Scientist: The target is a YadA family autotransporter adhesin from uncultured Sneathia sp.

Target sequence: VKDGEKVITNVANGVKAKDAVNVSQLKAVRTKVEKNTSDIQQLQKDVKEVDKKSDLALGGVANAVAMANLPQVMGDKKFNLAASYGYYGGSHAVAVGFSGTNDNQNFIYKLSGSVNSKGNLAFGIGAGVMLGSVNSKDKRISDLETRLKEQTEKTNRLEKQLEKVMKRLGQN

Starting minibinder: MKRIEFDNTPEGLRAAGEELRAEFIEAVERGEPYAAVVDFPDADPGEPTDAMIDVFFDYLLGARRYFRERREREEAN

Predicted structure:
């Protein structure tokens, strides 16, 4: 024999636990192994994709933290420029924004932007209005200023009248 | 929160932007939170000027460049 090796032929498909199996039965197992190998490779790709999306989301949360910490215009100011910092899940972010209000301070707006340590950008815009009667101190101050102006004008008129009287008395 | 006062002029706004950039770099390197406000004593209310918009975008682009360079340094080691 050329090869010294022999092939066992004419073997039926094994059924019982101690039966021999043939090559066609082994090929069926190989097909399942090959499919499992392919499925594992696809799952590895899917896991990488999910990991990439998760990393992007962590950066986006850092952007949101930074933008949420931007101070808004307050007090006697009508406009500000602010910067802030945020951190979440291994990502850093910095934000910049400006906010403003109108002369009556019943309207507030904010425009913000942020960049994270992964290089991704985020932007935000917001606006709000004040409702109800919230400026009782300001109204009281305005009323007092009006009264002060009226009293000042009255005092000035009385001083002019007194000057006229004094001048007339000095002529006598 | 840190308050910084600069003139509402192109030069003053540029200086404020440079100061804010220095502050954020320090905060990132230390890993510490910060917030800063630039108050403009003579700024008119209502809407941002072109110079203010320029500072806004210059700050964002500068920060993105800084983070890119930081990543590149970390990858090079």
């Amino acid at each position: 024999v050329k090869d010294g090796e022999k092939v066992i032929t004419n073997v039926a498909n094994g059924v019982k636990a101690k039966d021999a199996v043939n090559v066609s039965q082994l090929k069926a197992v190989r097909t399942k192994v090959e499919k499992n190998t392919s499925d594992i490779q696809q799952l590895q790709k899917d896991v990488k994709e999910v990991d990439k999306k998760s990393d992007l989301a962590l950066g986006g949360v850092a952007n949101a933290v930074a933008m949420a910490n931007l101070p808004q215009v307050m007090g006697d100011k009508k406009f500000n420029l602010a910067a802030s910092y945020g951190y979440y899940g291994g990502s850093h972010a910095v934000a910049v924004g400006f906010s403003g209000t109108n002369d009556n301070q019943n309207f507030i707006y904010k425009l913000s932007g942020s960049v994270n340590s992964k290089g991704n950008l985020a932007f935000g815009i917001g606006a709000g209005v004040m409702l109800g009667s919230v400026n009782s101190k300001d109204k009281r101050i305005s009323d007092l200023e009006t009264r002060l102006k009226e009293q000042t004008e009255k005092t000035n008129r009385l001083e002019k009248q007194l000057e006229k009287v004094m001048k007339r008395l000095g002529q006598n | 929160m840190k308050r910084i006062e600069f003139d509402n002029t192109p030069e003053g706004l540029r200086a404020a932007g440079e100061e804010l950039r220095a502050e954020f770099i320090e905060a990132v390197e230390r890993g510490e939170p910060y917030a800063a406000v630039v108050d403009f004593p003579d700024a008119d209310p209502g809407e941002p000027t072109d110079a203010m918009i320029d500072v806004f975008f210059d700050y964002l682009l500068g920060a993105r460049r800084y983070f890119r360079e930081r990543r590149e340094r970390e990858e090079a080691n």

All structures and binding effects here are computed rather than measured.

Does M1L+A36Y compromise predicted recognition of the target?

Colleague: No, it is essentially unaffected. Leu1 touches the target's Pro71 as methionine did, and Tyr36 keeps the backbone hydrogen bond to target Ala83, which needs no particular side chain. The binder's Ala43 picks up target Phe79 without evident benefit. The starting design remains the parent sequence.

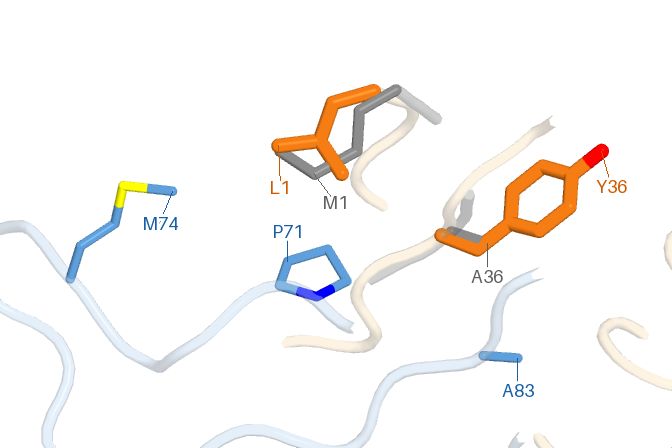
M1L+A36Y near target Pro71, Met74 and Ala83, with old side chains gray, new ones orange and target residues blue. Dashes in these pictures mark polar contacts in a single prediction; the text follows the consensus of the predictions, so the two can differ.

Scientist: Would the binder bind better or worse after Y34I+F67R?

Colleague: Far worse, apparently, and the model cannot place it reliably. In the parent sequence, Tyr34 on the second strand lies against target Ser84 and Tyr85, while Phe67 on the second helix covers target His92, Val94 and Val115 through Ser117. Losing either ring could be responsible, and both stay.

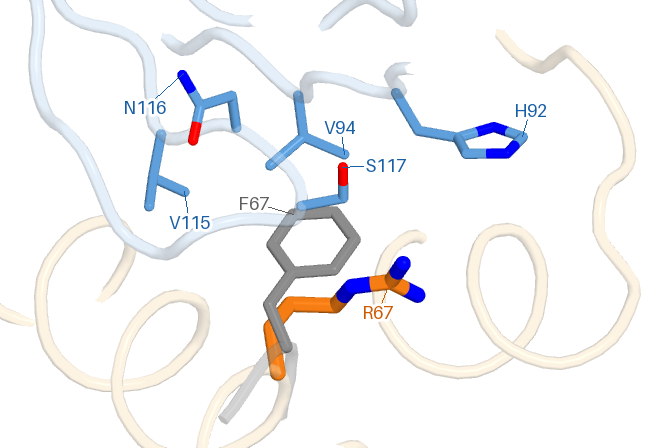
F67R with target His92, Val94, Val115, Asn116 and Ser117.

Scientist: Should I expect F67E alone to leave binding intact, or change it?

Colleague: Expect it to change for the worse. Glu67 hydrogen-bonds to target His92 and still touches Ser117, but gives up Val94, Val115 and Asn116. A charged group probably cannot replace a ring over those greasy valines, so Phe67 is retained.

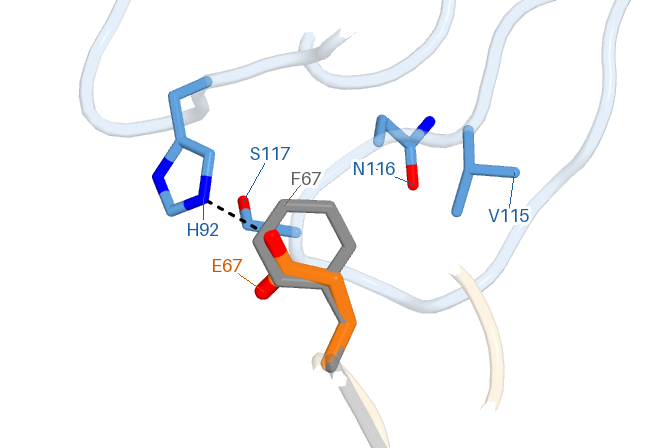
F67E beside target His92, Val115, Asn116 and Ser117, with the old binder overlaid on the new pose.

Scientist: Explain what M52V+F56L does to binding.

Colleague: It impairs predicted binding. Both sit on the second helix. Position 52 trades target Phe79 for Phe98. Phe56 spans target Val96, Gly97, Phe98, Ser112, Gly113 and Phe123, whereas leucine reaches only Val96 and Gly97. Glycines leave room for a broad ring on the sheet, so lost coverage is a plausible cause, though Val52 may contribute. Neither is kept.

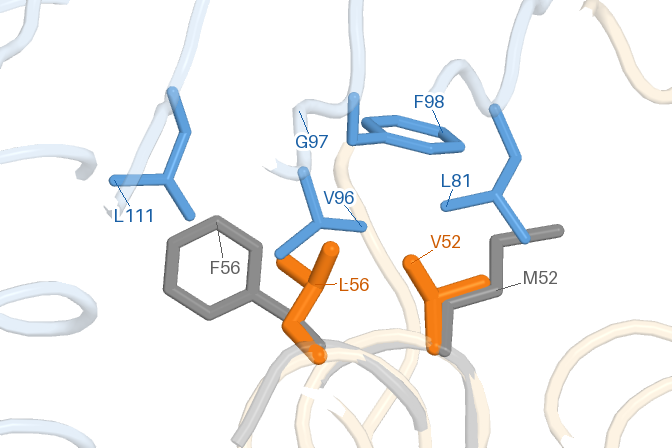
M52V+F56L near target Leu81, Val96, Gly97, Phe98 and Leu111, with the old binder superimposed.

Scientist: Does L20W+V37F compromise recognition?

Colleague: Yes, in the model it does. Trp20, on the first helix, extends from target Ala83 to Leu81 and Ala82. Phe37, on the second strand, keeps target Pro71 and exchanges Asn80 for Met74 and Ala82. The added contacts don't explain the decline, though the bulk may strain the fit. The parent sequence stands.

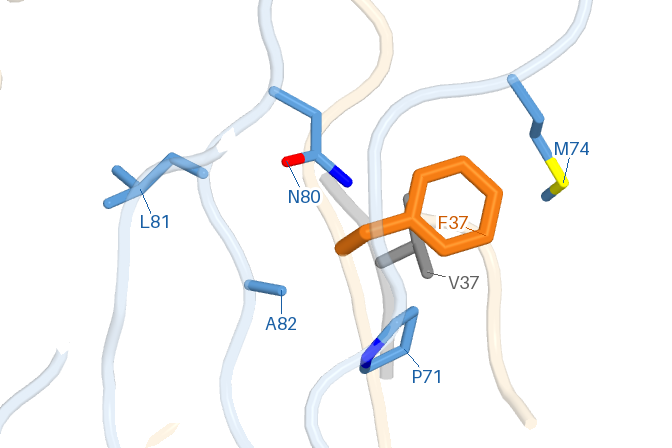
V37F among target Pro71, Met74, Asn80, Leu81 and Ala82.

Scientist: Would binding be better or worse after N8Y?

Colleague: Better, by prediction. Asn8, in a binder loop, has no lasting contact with the target, but tyrosine reaches target Phe79. The binder's Met52 also gains target Leu81. An aromatic ring likely helps bury this hydrophobic patch. This mutant becomes the parent sequence.

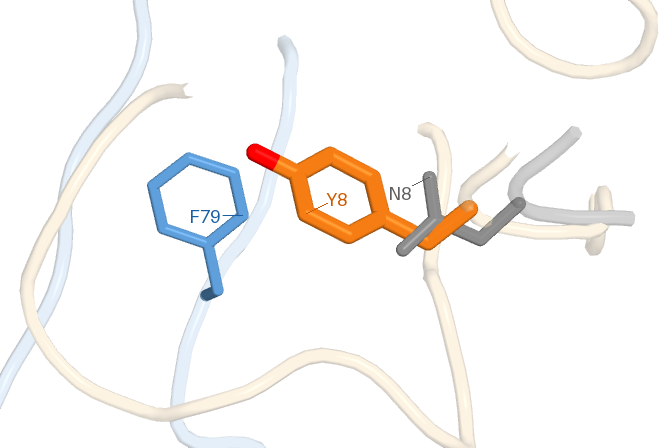
N8Y and target Phe79.

Scientist: Should I expect A35P to leave binding intact, or change it?

Colleague: The predicted change is for the worse. Pro35 still touches target Pro71, but the neighboring binder Tyr34 loses its backbone hydrogen bond to target Tyr85. Proline has a constrained backbone and no amide hydrogen, so it probably distorts the strand that pairs with the target. It is dropped.

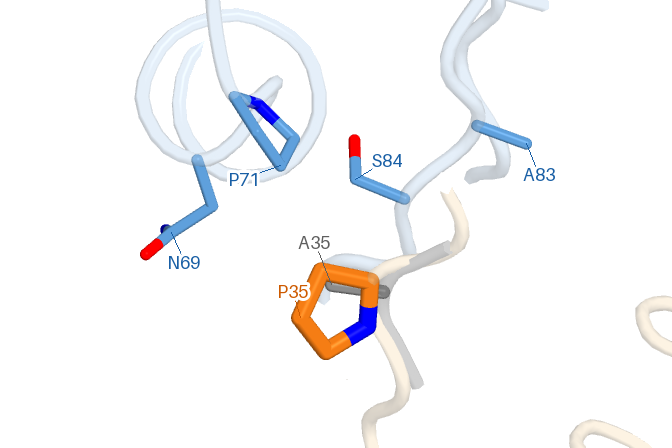
A35P near target Asn69, Pro71, Ala83 and Ser84.

Scientist: Explain what P48I does to binding.

Colleague: It impairs binding in the model. Pro48, in the loop before the second helix, rests on target Phe98 and Tyr109, while isoleucine finds no stable partner. Binder Tyr8 and Phe40 lose target Phe79 and Leu81, respectively, and binder Gly46 loses its hydrogen bond to Tyr109. Despite new contacts from binder Tyr59, the branched side chain seems to unsettle this region. Pro48 stays.

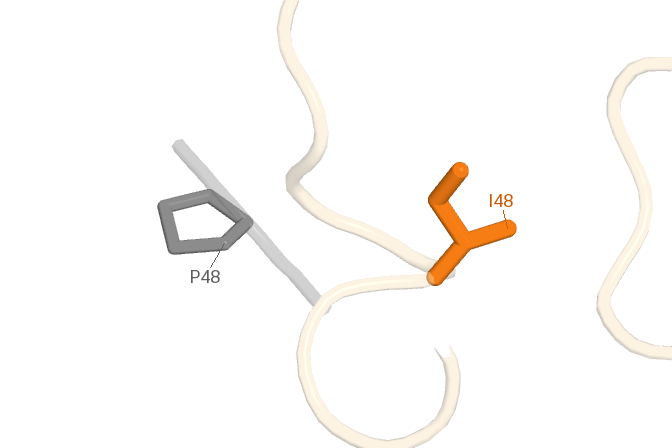
P48I with the old binder overlaid and no target residue near enough to appear.

Scientist: Does L20I+R71Y compromise recognition?

Colleague: Yes, predicted recognition suffers badly. Ile20 keeps target Ala83 but loses Leu81. Arg71, on the second helix, only grazes target Ser117 and Lys118, and tyrosine makes no consistent contact. The bond from binder Gly46 to target Tyr109 also disappears. These modest losses don't fully explain so large a drop or single out either change. Both are discarded.

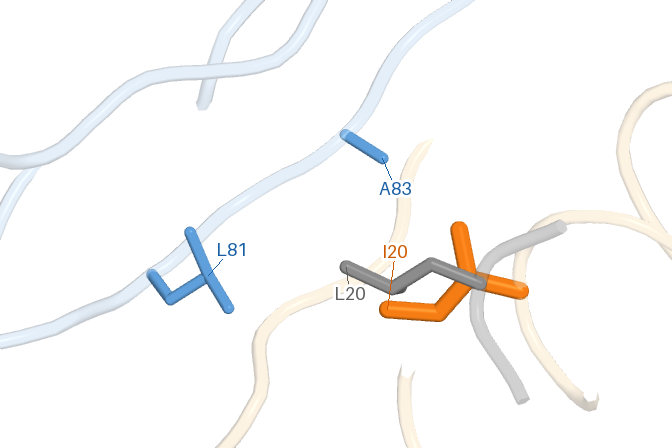
L20I beside target Leu81 and Ala83.

Scientist: Would the binder bind better or worse after Y59Q?

Colleague: Neither, it should be similar. Gln59, on the second helix, touches target Val96 just as tyrosine did, and small shifts elsewhere seem to cancel out. The tyrosine ring appears dispensable, but the parent sequence stays as it is.

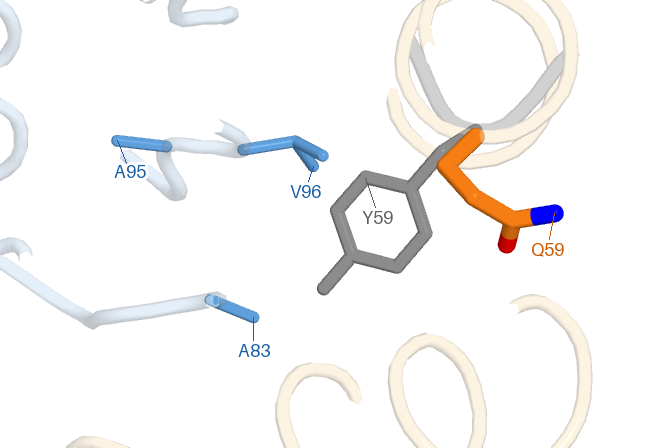
Y59Q facing target Ala83, Ala95 and Val96.

Scientist: Should I expect P45L to leave binding intact, or change it?

Colleague: It should leave it intact. Pro45 lies against target Lys78, whereas leucine just brushes Phe79. This loop position probably contributes little, and the change isn't adopted.

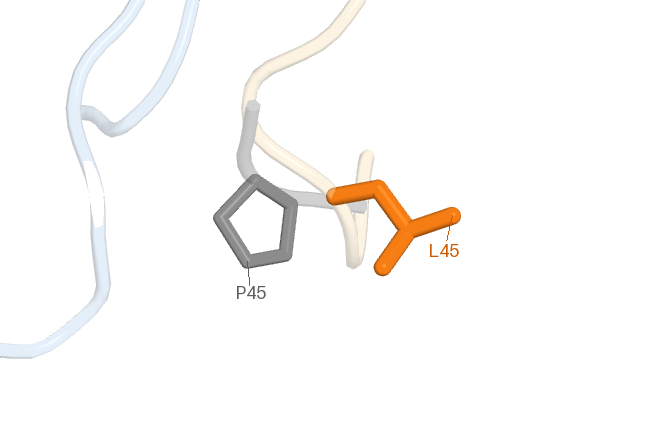
P45L with the old binder superimposed and no target residue within drawing range.

Scientist: Explain what G31A+A35T does to binding.

Colleague: It enhances predicted binding. Ala31, in a loop, adds a faint contact with target His92 to glycine's faint one with Tyr85. Thr35 touches target Pro71 as alanine did, and binder Pro48 loses target Tyr109. The contacts hardly explain the gain. Threonine favors strands and alanine is less flexible than glycine, so either might steady the binder. Both enter the parent sequence.

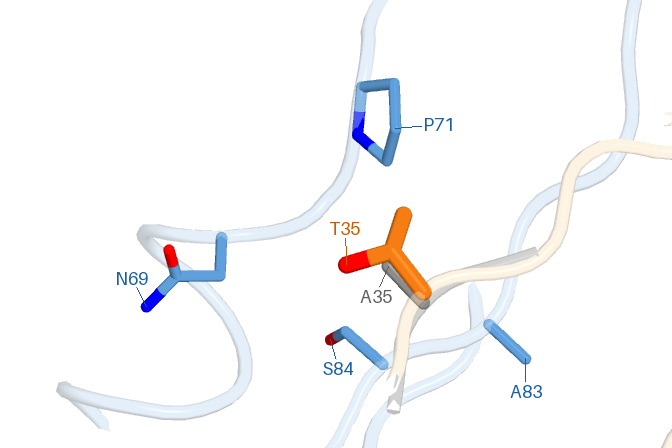
A35T near target Asn69, Pro71, Ala83 and Ser84.

Scientist: Does A31I+F67N compromise recognition?

Colleague: Yes, severely, and no trustworthy bound arrangement is predicted. The mutant removes Phe67's broad cover of target His92, Val94 and Val115 through Ser117, and adds bulk where Ala31 skims target Tyr85 and His92. F67E makes the missing ring a suspect, but Ile31 could also matter. Neither carries forward.

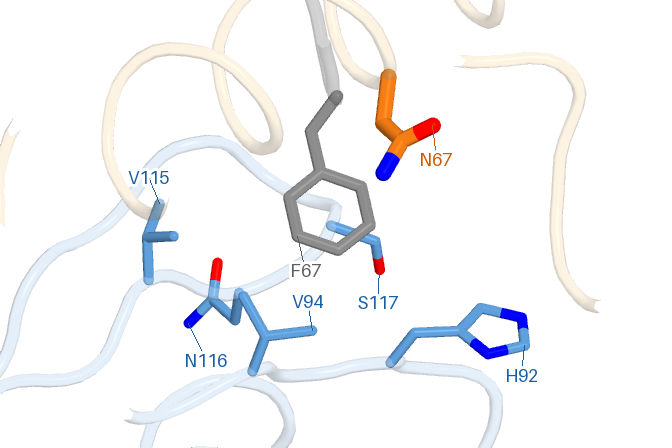
F67N, laid onto the earlier design's pose, with target His92, Val94, Val115, Asn116 and Ser117.

Scientist: Would binding be better or worse after P45I+M52R?

Colleague: Worse, apparently. Position 45 moves from target Lys78 and Asn102 to Tyr109. Arg52 keeps target Phe79 and hydrogen-bonds to Tyr109, but loses methionine's contacts with Leu81 and Phe98. Since leucine is tolerated at 45, I suspect the charge on a hydrophobic patch, though this mutant cannot separate the changes. The parent sequence is unchanged.

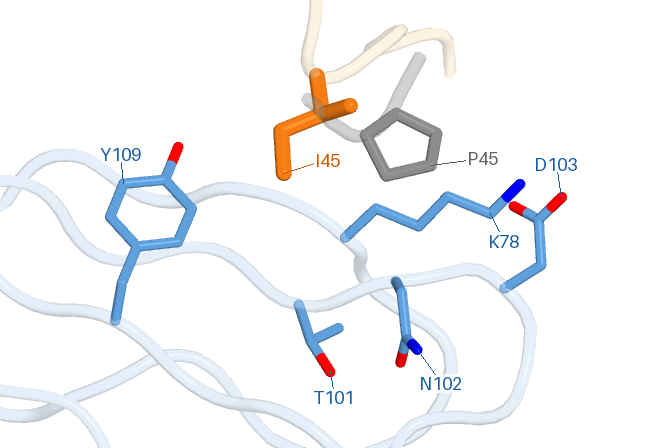
P45I near target Lys78, Thr101, Asn102, Asp103 and Tyr109.

Scientist: Should I expect F24A+Y59F to leave binding intact, or change it?

Colleague: Expect a change for the better. Ala24, on the first helix, still touches target Val94. Phe59 spreads over target Ala83, Val94, Ala95 and Val96, where tyrosine reached only Val96, although a few contacts elsewhere fade. Removing the hydroxyl may suit this nonpolar surface, and shrinking residue 24 may make room, so the credit can't be divided. Both are kept.

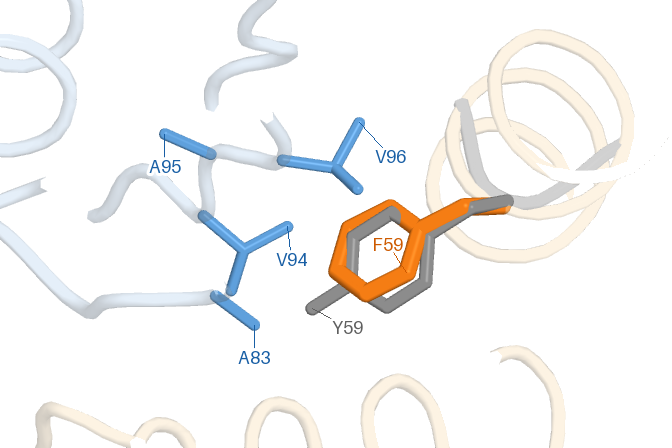
Y59F against target Ala83, Val94, Ala95 and Val96.

Scientist: Explain what P48S does to binding.

Colleague: It leaves predicted binding about unchanged. Serine gives up proline's contact with target Phe98, so that contact seems dispensable. The trouble with P48I may therefore be isoleucine's bulk or shape, although the parent sequences differ. Pro48 remains.

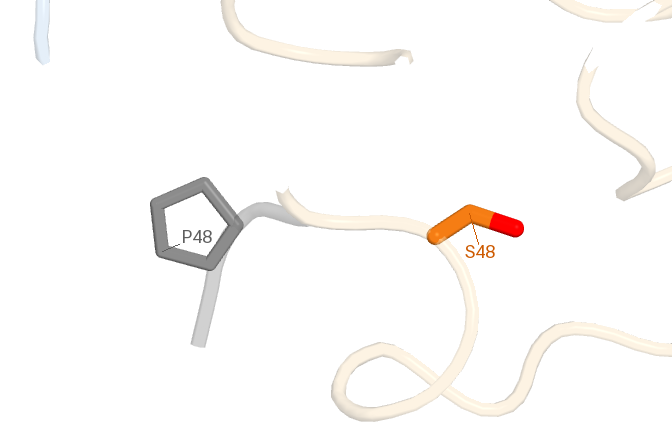
P48S with the old binder overlaid and no target residue close enough to show.

Scientist: Which design is best overall?

Colleague: The one carrying N8Y+F24A+G31A+A35T+Y59F. It is predicted to bind far better than the start, with a confidently modelled interface.

Final sequence: MKRIEFDYTPEGLRAAGEELRAEAIEAVERAEPYTAVVDFPDADPGEPTDAMIDVFFDFLLGARRYFRERREREEAN

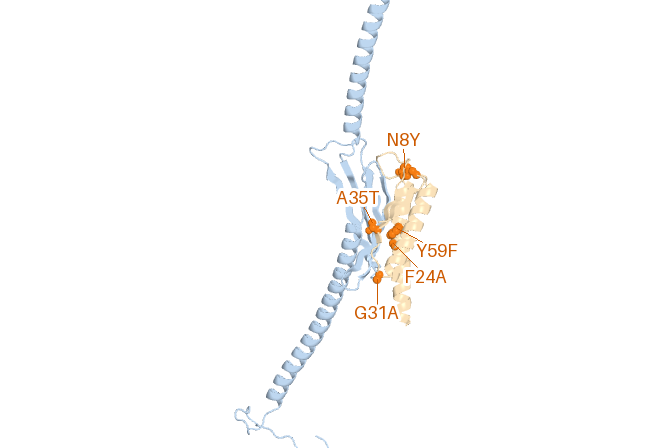
The whole final complex, with the target pale blue, the binder pale orange and side chains that differ from the start as orange spheres.

Scientist: What does this target want from a binder?

Colleague: The predictions favor a paired strand beside broad hydrophobic cover of the target's sheet. Binder residues 34, 36 and 38 make backbone hydrogen bonds to target Tyr85, Ala83 and Leu81, and threonine fits at 35, where proline is disfavored.

On the second helix, they favor Phe67 over the target's His92 and Val115 region, and Phe56 with Leu60 over target Val96, Gly113 and Phe123. Phe59, together with a small Ala24, suits the surface around target Val94. Tyr8 and Met52 cover target Phe79.

The models argue against charged or polar replacements at 67 and isoleucine at 48. From paired changes, they also caution against shrinking 52 and 56, putting a charge at 52, enlarging 20 and 37, or replacing Leu20 and Arg71 together. Extra contacts or a new hydrogen bond do not reliably improve predicted binding, especially when they displace hydrophobic packing.